The surface covered by this nanobody lay mainly across two helices of a putative pterin-4-alpha-carbinolamine dehydratase, together with a short loop and the N-terminal tail. It offered a hydrophobic patch, an exposed histidine, several glutamates and a pair of arginines.

Target sequence: MPQDAKLSAEEIAHALEPLPGWEVKAGKLHKEYRFPDFSRAMGFMVTSAFAIEAMNHHPEWCNVYNRVTVELISHDVGGITRRDVRLAAKLEETAQKML

Starting nanobody: QVQLVESGGGLVQAGGSLRLSCAASGNNFTPFVGGWYRQTPGSQRELVATILPILPNSAGNTNYVDSVKGRFTISGDNAKNTVYLQMSSLKPEDTAVYYCNLLVDDLVRKRLYFYWGQGTQVTVSS

Here is the predicted structure of the unmutated complex.
Amino acid sequence: MPQDAKLSAEEIAHALEPLPGWEVKAGKLHKEYRFPDFSRAMGFMVTSAFAIEAMNHHPEWCNVYNRVTVELISHDVGGITRRDVRLAAKLEETAQKML
Amino acid sequence: QVQLVESGGGLVQAGGSLRLSCAASGNNFTPFVGGWYRQTPGSQRELVATILPILPNSAGNTNYVDSVKGRFTISGDNAKNTVYLQMSSLKPEDTAVYYCNLLVDDLVRKRLYFYWGQGTQVTVSS
């Protein structure tokens, strides 16, 4: 079965246009979310975990108080693929409901 | 291959409304990012609105240029492979050629492909 293709810089830039605050940083999709408080930040991560499990694609992320820093990469390809963009989009959808 | 057919443009008085449609034809693909751009003569093409994802069970994450916020609404219909731009409270400065753009997820090749429409003219008279 074919692997997901590694996206070019142009493809990534276009895909990020509807995803405010997402950028490429050190070869990964990157965003820092800031929520009103810790409970909202934790709610975002816990709620997102259901979609992450369903997609079978996991972020590298951490939480400090009201902030969640997210980095997305497809290690099997060594780059950014459509899976990373789909997850970024889902995280945006979930974050909008928690802010 | 995927073809985009844009429709819904035309002449409208200021304060009026138009609904642009962009239908993608073809098989074995899923529109992934939908976007509307506009261009006036002598200017670069400007992003108007985008929607991502066109995913199952999702209303999508939308983004708008500031000048259209509250007046324009982008939406998608995955069953019809169609992206819409509902334009309300139109102003003469909204006059432009509007272009549909789709980023398409090719499920067989596992790649993203970019497709542009031919453009539809929107003219808003005072």

Residues were numbered sequentially along each chain, without an antibody scheme. At the start, the binder's CDR1 and CDR2 lay over target P18, L19, V85, R86 and A89. CDR3 reached the tail, the first helix and the arginines R82 and R86, while framework residues met target H14, E17, E92 and Q96.

All structures and binding effects were computed, not measured. Each design was made from the best one so far, called the parent, and its mutations were kept only if it improved on that parent.

The first design combined F32E in CDR1 with F114S in CDR3. F32 had rested on target V85 and R86, and F114 on E11 and H14. The predicted verdict was an impaired binder. No reliable pose emerged. Trading two large hydrophobic rings for polar groups probably cost packing, although neither mutation could be blamed alone.

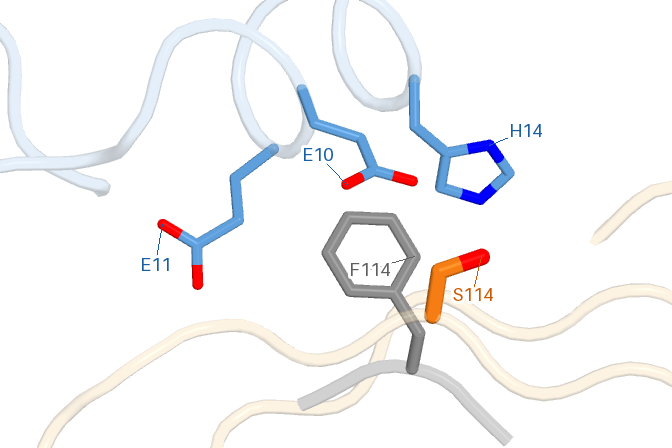
Binder F114S beside target E10, E11 and H14, with the old side chain gray, the new one orange and target residues blue. Each close-up shows one of several predicted models, with close polar atoms joined by dashes; some don't hold up in repeat predictions, and the text doesn't count them.

I51K changed a CDR2 residue that only grazed target P18. The mutation improved predicted binding and was carried forward. The lysine made just as little contact, but binder N61 gained packing on target L19 and a hydrogen bond to the A89 backbone, and binder F114 reached target E10. The benefit was presumably indirect.

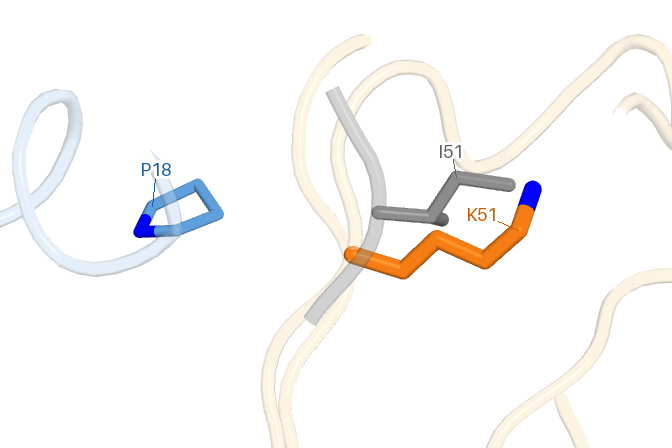
Binder I51K near target P18.

L103S and D106Y came together in CDR3. L103 had lain against target H14 and A15, whereas D106 had no stable partner. On assessment, the design was predicted to underperform the parent. Neither new residue held a contact, and binder Y37 lost its hold on target H14. Loss of the leucine's packing was a plausible cause, though it was not isolated.

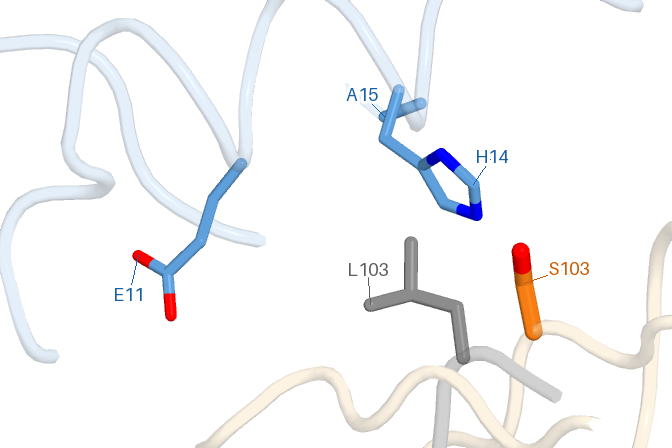
Binder L103S with target E11, H14 and A15.

T50L enlarged a CDR2 residue that sat against target P18. The variant showed much poorer predicted binding. It could not be placed with confidence, perhaps because leucine was too bulky for the space beside the rigid proline ring.

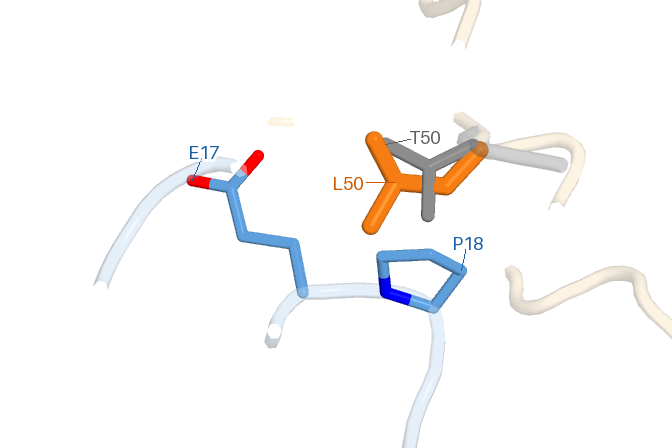
Binder T50L, laid onto the parent's pose, beside target E17 and P18.

T50S was then paired with F114I. The threonine had touched target P18, and the phenylalanine E10 and E11. The computed verdict was an improved binder, and both mutations were kept. S50 still met P18, I114 added target H14 to the two glutamates, and binder L47 reached target E17, although binder Y37 lost its hydrogen bond to H14. The smaller side chains may together have let the surfaces settle closer.

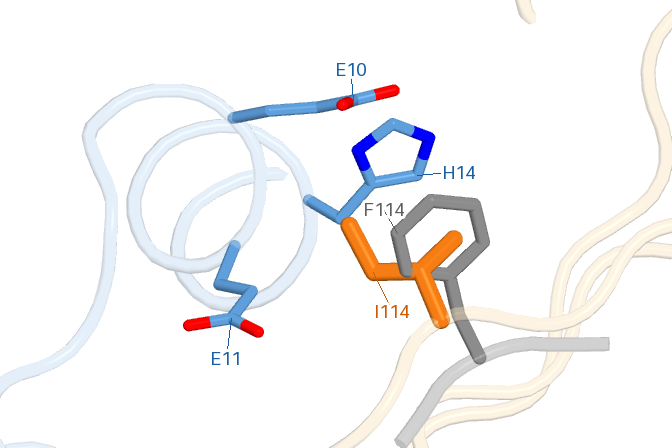
Binder F114I with target E10, E11 and H14.

L103N and K110W altered two CDR3 sites. L103 had rested on target A15, while K110 lay against P2 and R82 and shared a backbone hydrogen bond with A5. The pair weakened predicted binding. N103 only brushed A15 and P18, W110 kept the packing without the backbone bond, and the pose shifted. Either the added polarity or the bulky ring could have unsettled the loop.

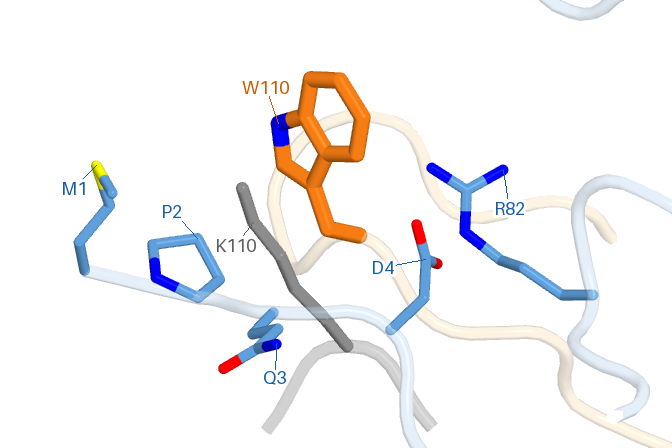
Binder K110W beside target M1 to D4 and R82.

L103E was combined with L112F, replacing the leucine on target A15 and another on L7 and R82. In the calculation, this design fell far short of the parent. It had no dependable pose. Burying a carboxylate near target E11 could have been costly, as could forcing a ring into a leucine's space.

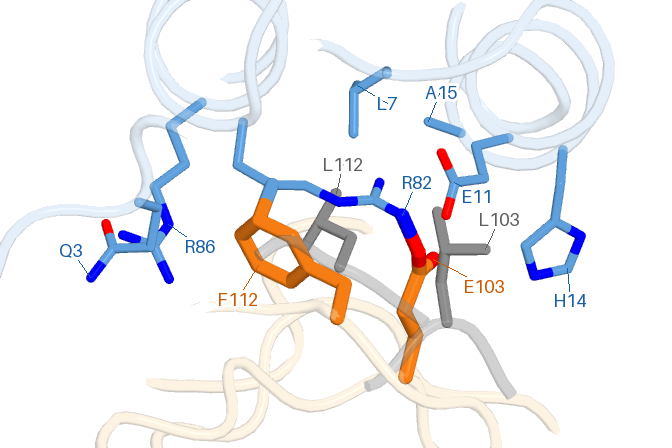
Binder L103E and L112F with target residues including L7, E11, A15 and R82.

L112F next appeared with D105T. D105 had formed a salt bridge with target R82, which L112 also touched along with L7. The variant showed far poorer modelled binding. No pose was trustworthy, so the loss of charge pairing and crowding by the ring both remained possible explanations.

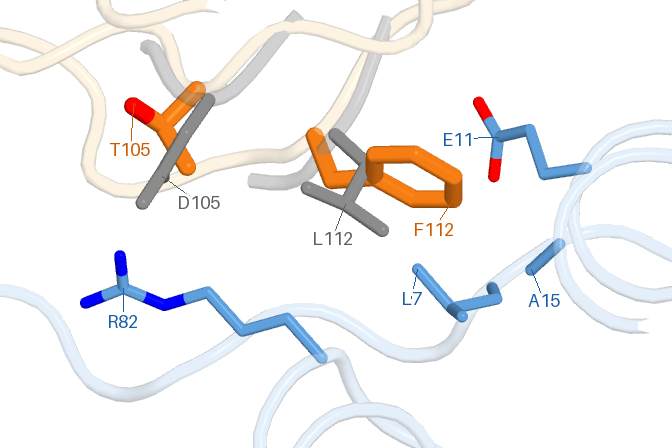
Binder D105T and L112F, laid onto the parent's pose, with target L7, E11, A15 and R82.

K110D reversed the charge of the residue lying along target P2, A5 and R82. The prediction was for an impaired binder. D110 formed a salt bridge with R82 and still touched P2, but the backbone bond to A5 disappeared, as did binder Y37's packing on target H14. The new ion pair apparently did not repay those losses.

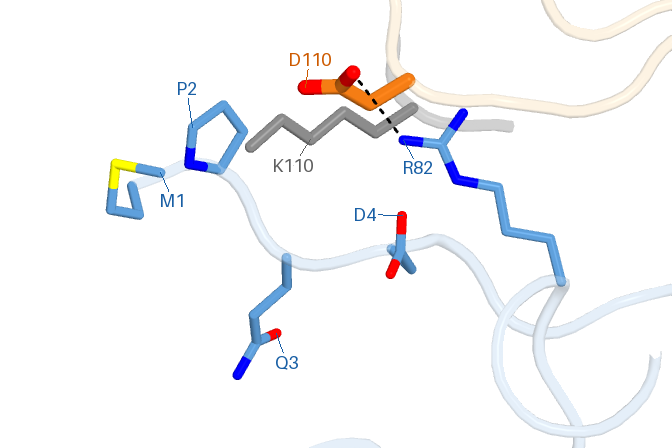
Binder K110D beside target M1 to D4 and R82.

D105F and K110T replaced the aspartate paired with target R82 and the lysine lying along the target's tail. Together they greatly weakened predicted binding. The complex could not be modelled reliably. Both old residues had met R82, so changing them at once may have undone the anchoring of CDR3 there.

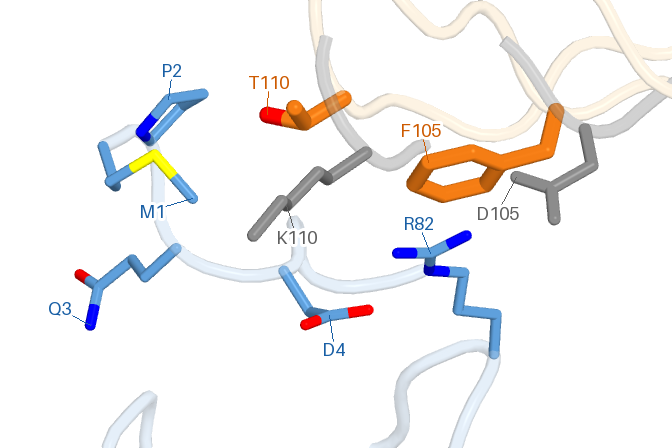
Binder D105F and K110T, laid onto the parent's pose, near target M1 to D4 and R82.

F32L accompanied K110D. The phenylalanine had covered target V85 and R86, and the lysine had met P2, A5 and R82. This design was computed to underperform the parent. L32 and D110 only skimmed the target. Because K110D had been unfavorable alone, the result said little about leucine at 32.

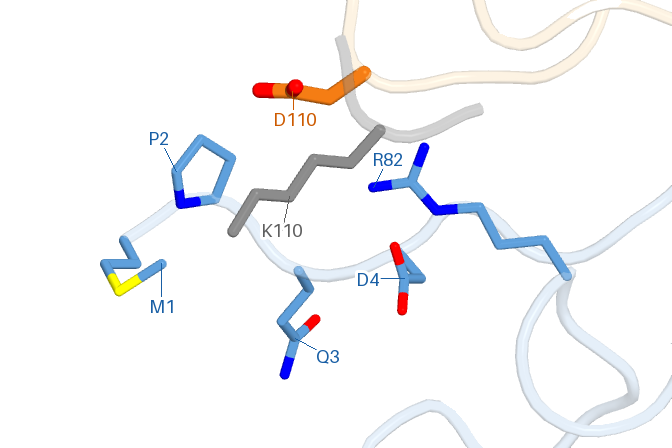
Binder K110D with target R82 and the N-terminal residues M1 to D4.

F32M and I114M placed methionine at two separate contacts, one on target V85 and R86, the other on E10, E11 and H14. The variant showed much better predicted binding and became the parent. Both methionines kept those partners, binder Y37 regained its hydrogen bond to target H14, and binder K110 gained contacts with target Q3 and the P2 backbone. Flexible, unbranched side chains may have fitted better against the carbon stems of arginine and glutamate, but the credit belonged to the pair.

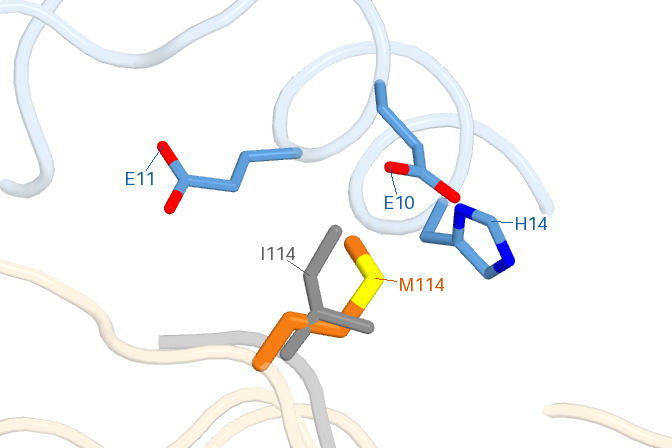
Binder I114M with target E10, E11 and H14.

N101S shortened a CDR3 residue that lightly touched target H14. The modelled verdict was an impaired binder. Serine held no steady contact, and binder M32, V33 and L103 lost packing on target V85, A15 and H14, respectively. The asparagine may have helped to position the surrounding interface.

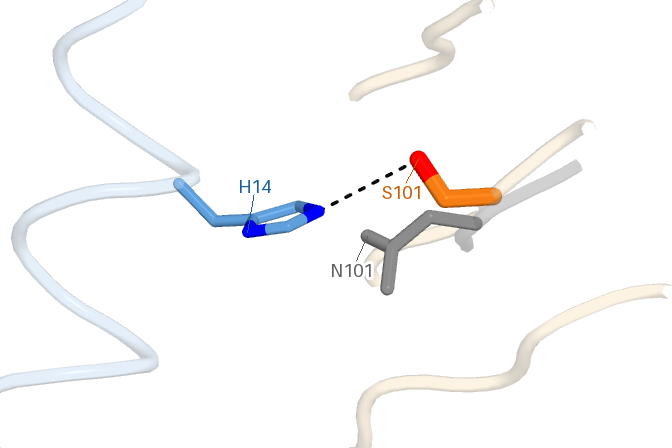
Binder N101S near target H14.

K110E replaced a lysine that now ran along target P2, Q3, D4 and R82, with hydrogen bonds to the backbones of P2 and A5. The mutation weakened predicted binding. Glutamate paired with R82, but it lost those bonds and sat close to the negatively charged D4. As with aspartate, holding the tail seemed to matter more than adding a salt bridge.

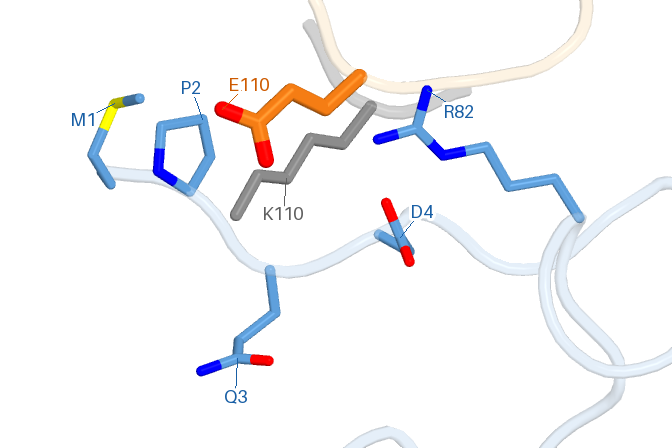
Binder K110E beside target M1 to D4 and R82.

D105E and M114Y came next. D105 had paired with target R82 and R86, and M114 had covered E10, E11 and H14. Once assessed, the design was expected to bind less well than the parent. E105 kept both salt bridges, while Y114 hydrogen-bonded to E10 but left H14. That lost packing, or a loop displaced by the longer acid, might have explained the decline.

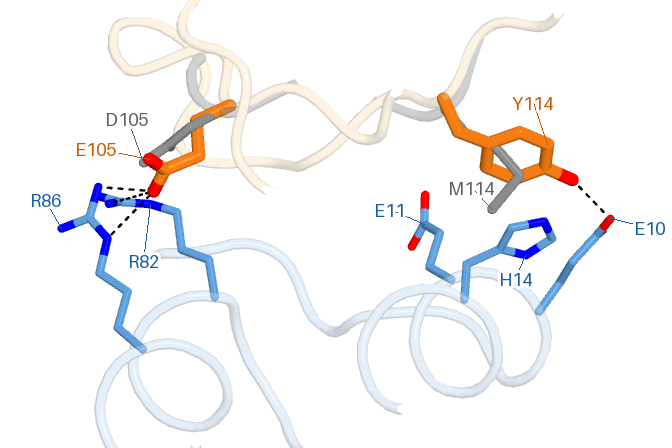
Binder D105E and M114Y with target E10, E11, H14, R82 and R86.

M114N changed only the methionine spanning target E10, E11 and H14. The variant showed far poorer predicted binding. Asparagine made a hydrogen bond to H14 but gave up the packing on all three residues, and binder L103 lost target E11. A single polar bond was apparently no substitute for broad contact along this helix.

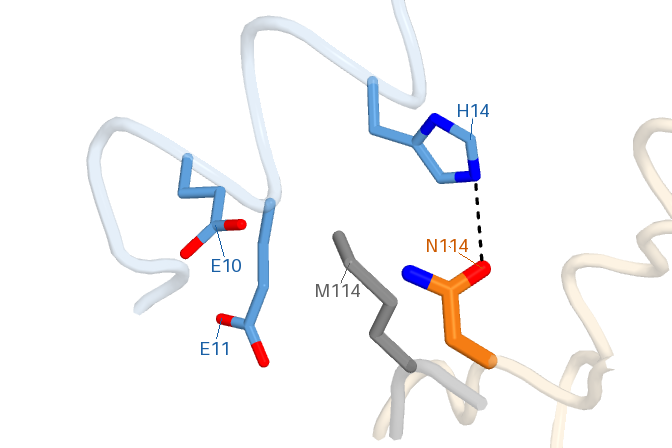
Binder M114N with target E10, E11 and H14.

L52F enlarged the CDR2 residue resting on target P18, L19 and A89. The predicted verdict was an improved binder, and F52 was carried forward. The ring kept those partners and added A15, V85 and R86. It probably filled the hydrophobic space between the helices more completely.

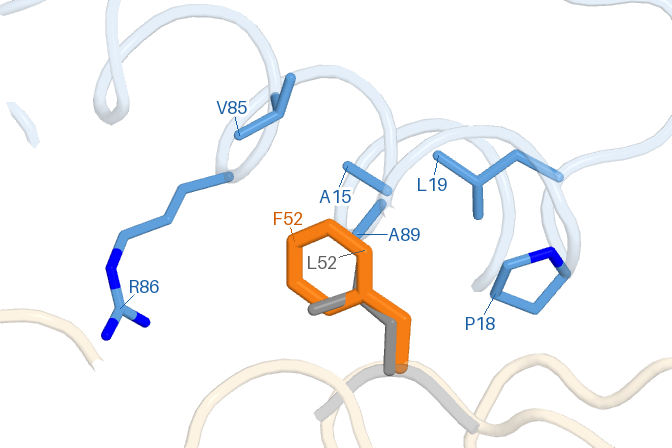
Binder L52F among target A15, P18, L19, V85, R86 and A89.

F52S put a small polar residue in place of the ring that bridged the two target helices. It weakened computed binding. Serine touched only target P18, and binder N63 lost its packing on that proline, supporting the idea that this site rewarded hydrophobic bulk.

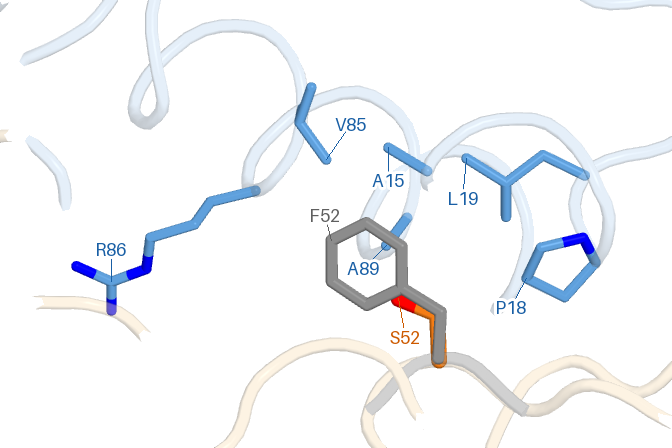
Binder F52S among target A15, P18, L19, V85, R86 and A89.

M32D was combined with the reversion F52L. Both old residues had touched target V85 and R86, with F52 also covering A15, P18, L19 and A89. The design was predicted to underperform the parent by a wide margin. D32 formed a salt bridge with R86 but left V85, and L52 retreated to P18, L19 and A89. Leucine had already proved less favorable at 52, and placing a charge beside V85 probably added to the cost.

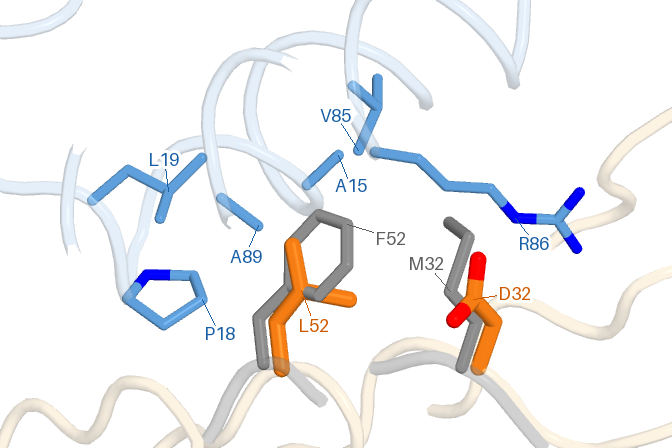
Binder M32D and F52L with target A15, P18, L19, V85, R86 and A89.

The best design overall carried F32M, T50S, I51K, L52F and F114M. It had a confidently modelled interface and was predicted to bind far better than the starting nanobody.

Final sequence: QVQLVESGGGLVQAGGSLRLSCAASGNNFTPMVGGWYRQTPGSQRELVASKFPILPNSAGNTNYVDSVKGRFTISGDNAKNTVYLQMSSLKPEDTAVYYCNLLVDDLVRKRLYMYWGQGTQVTVSS

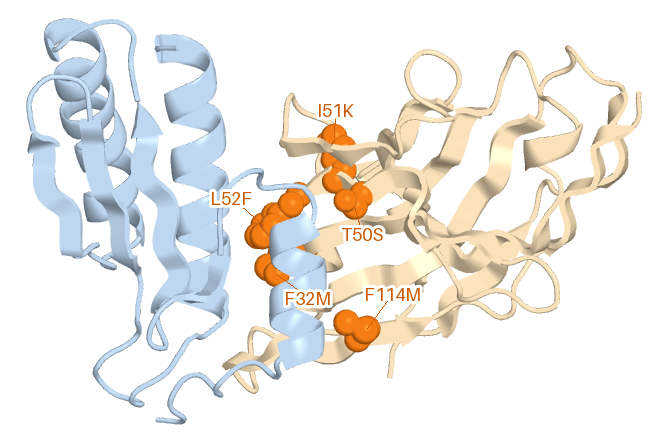
The final complex, with the target pale blue, the binder pale orange and side chains that differ from the start as orange spheres.

Against this target, the predictions favored hydrophobic side chains matched to each site: phenylalanine at binder position 52 between the helices, and methionines at 32, over target V85 and R86, and at 114, across target E10, E11 and H14. They also favored a small residue at 50 beside target P18 and, apparently indirectly, lysine at 51.

Around that core, the preferred designs retained binder Y37 and N101 at target H14, binder D105 at the two arginines, and binder K110 along the tail. Leucines remained at 103 and 112, although these positions and 105 were only ever changed alongside another mutation.

The predictions argued against bulk at 50, an acid at 110, and small polar replacements at 52 or 114. Above all, they disfavored buying a new salt bridge or hydrogen bond at the price of existing packing or backbone contacts.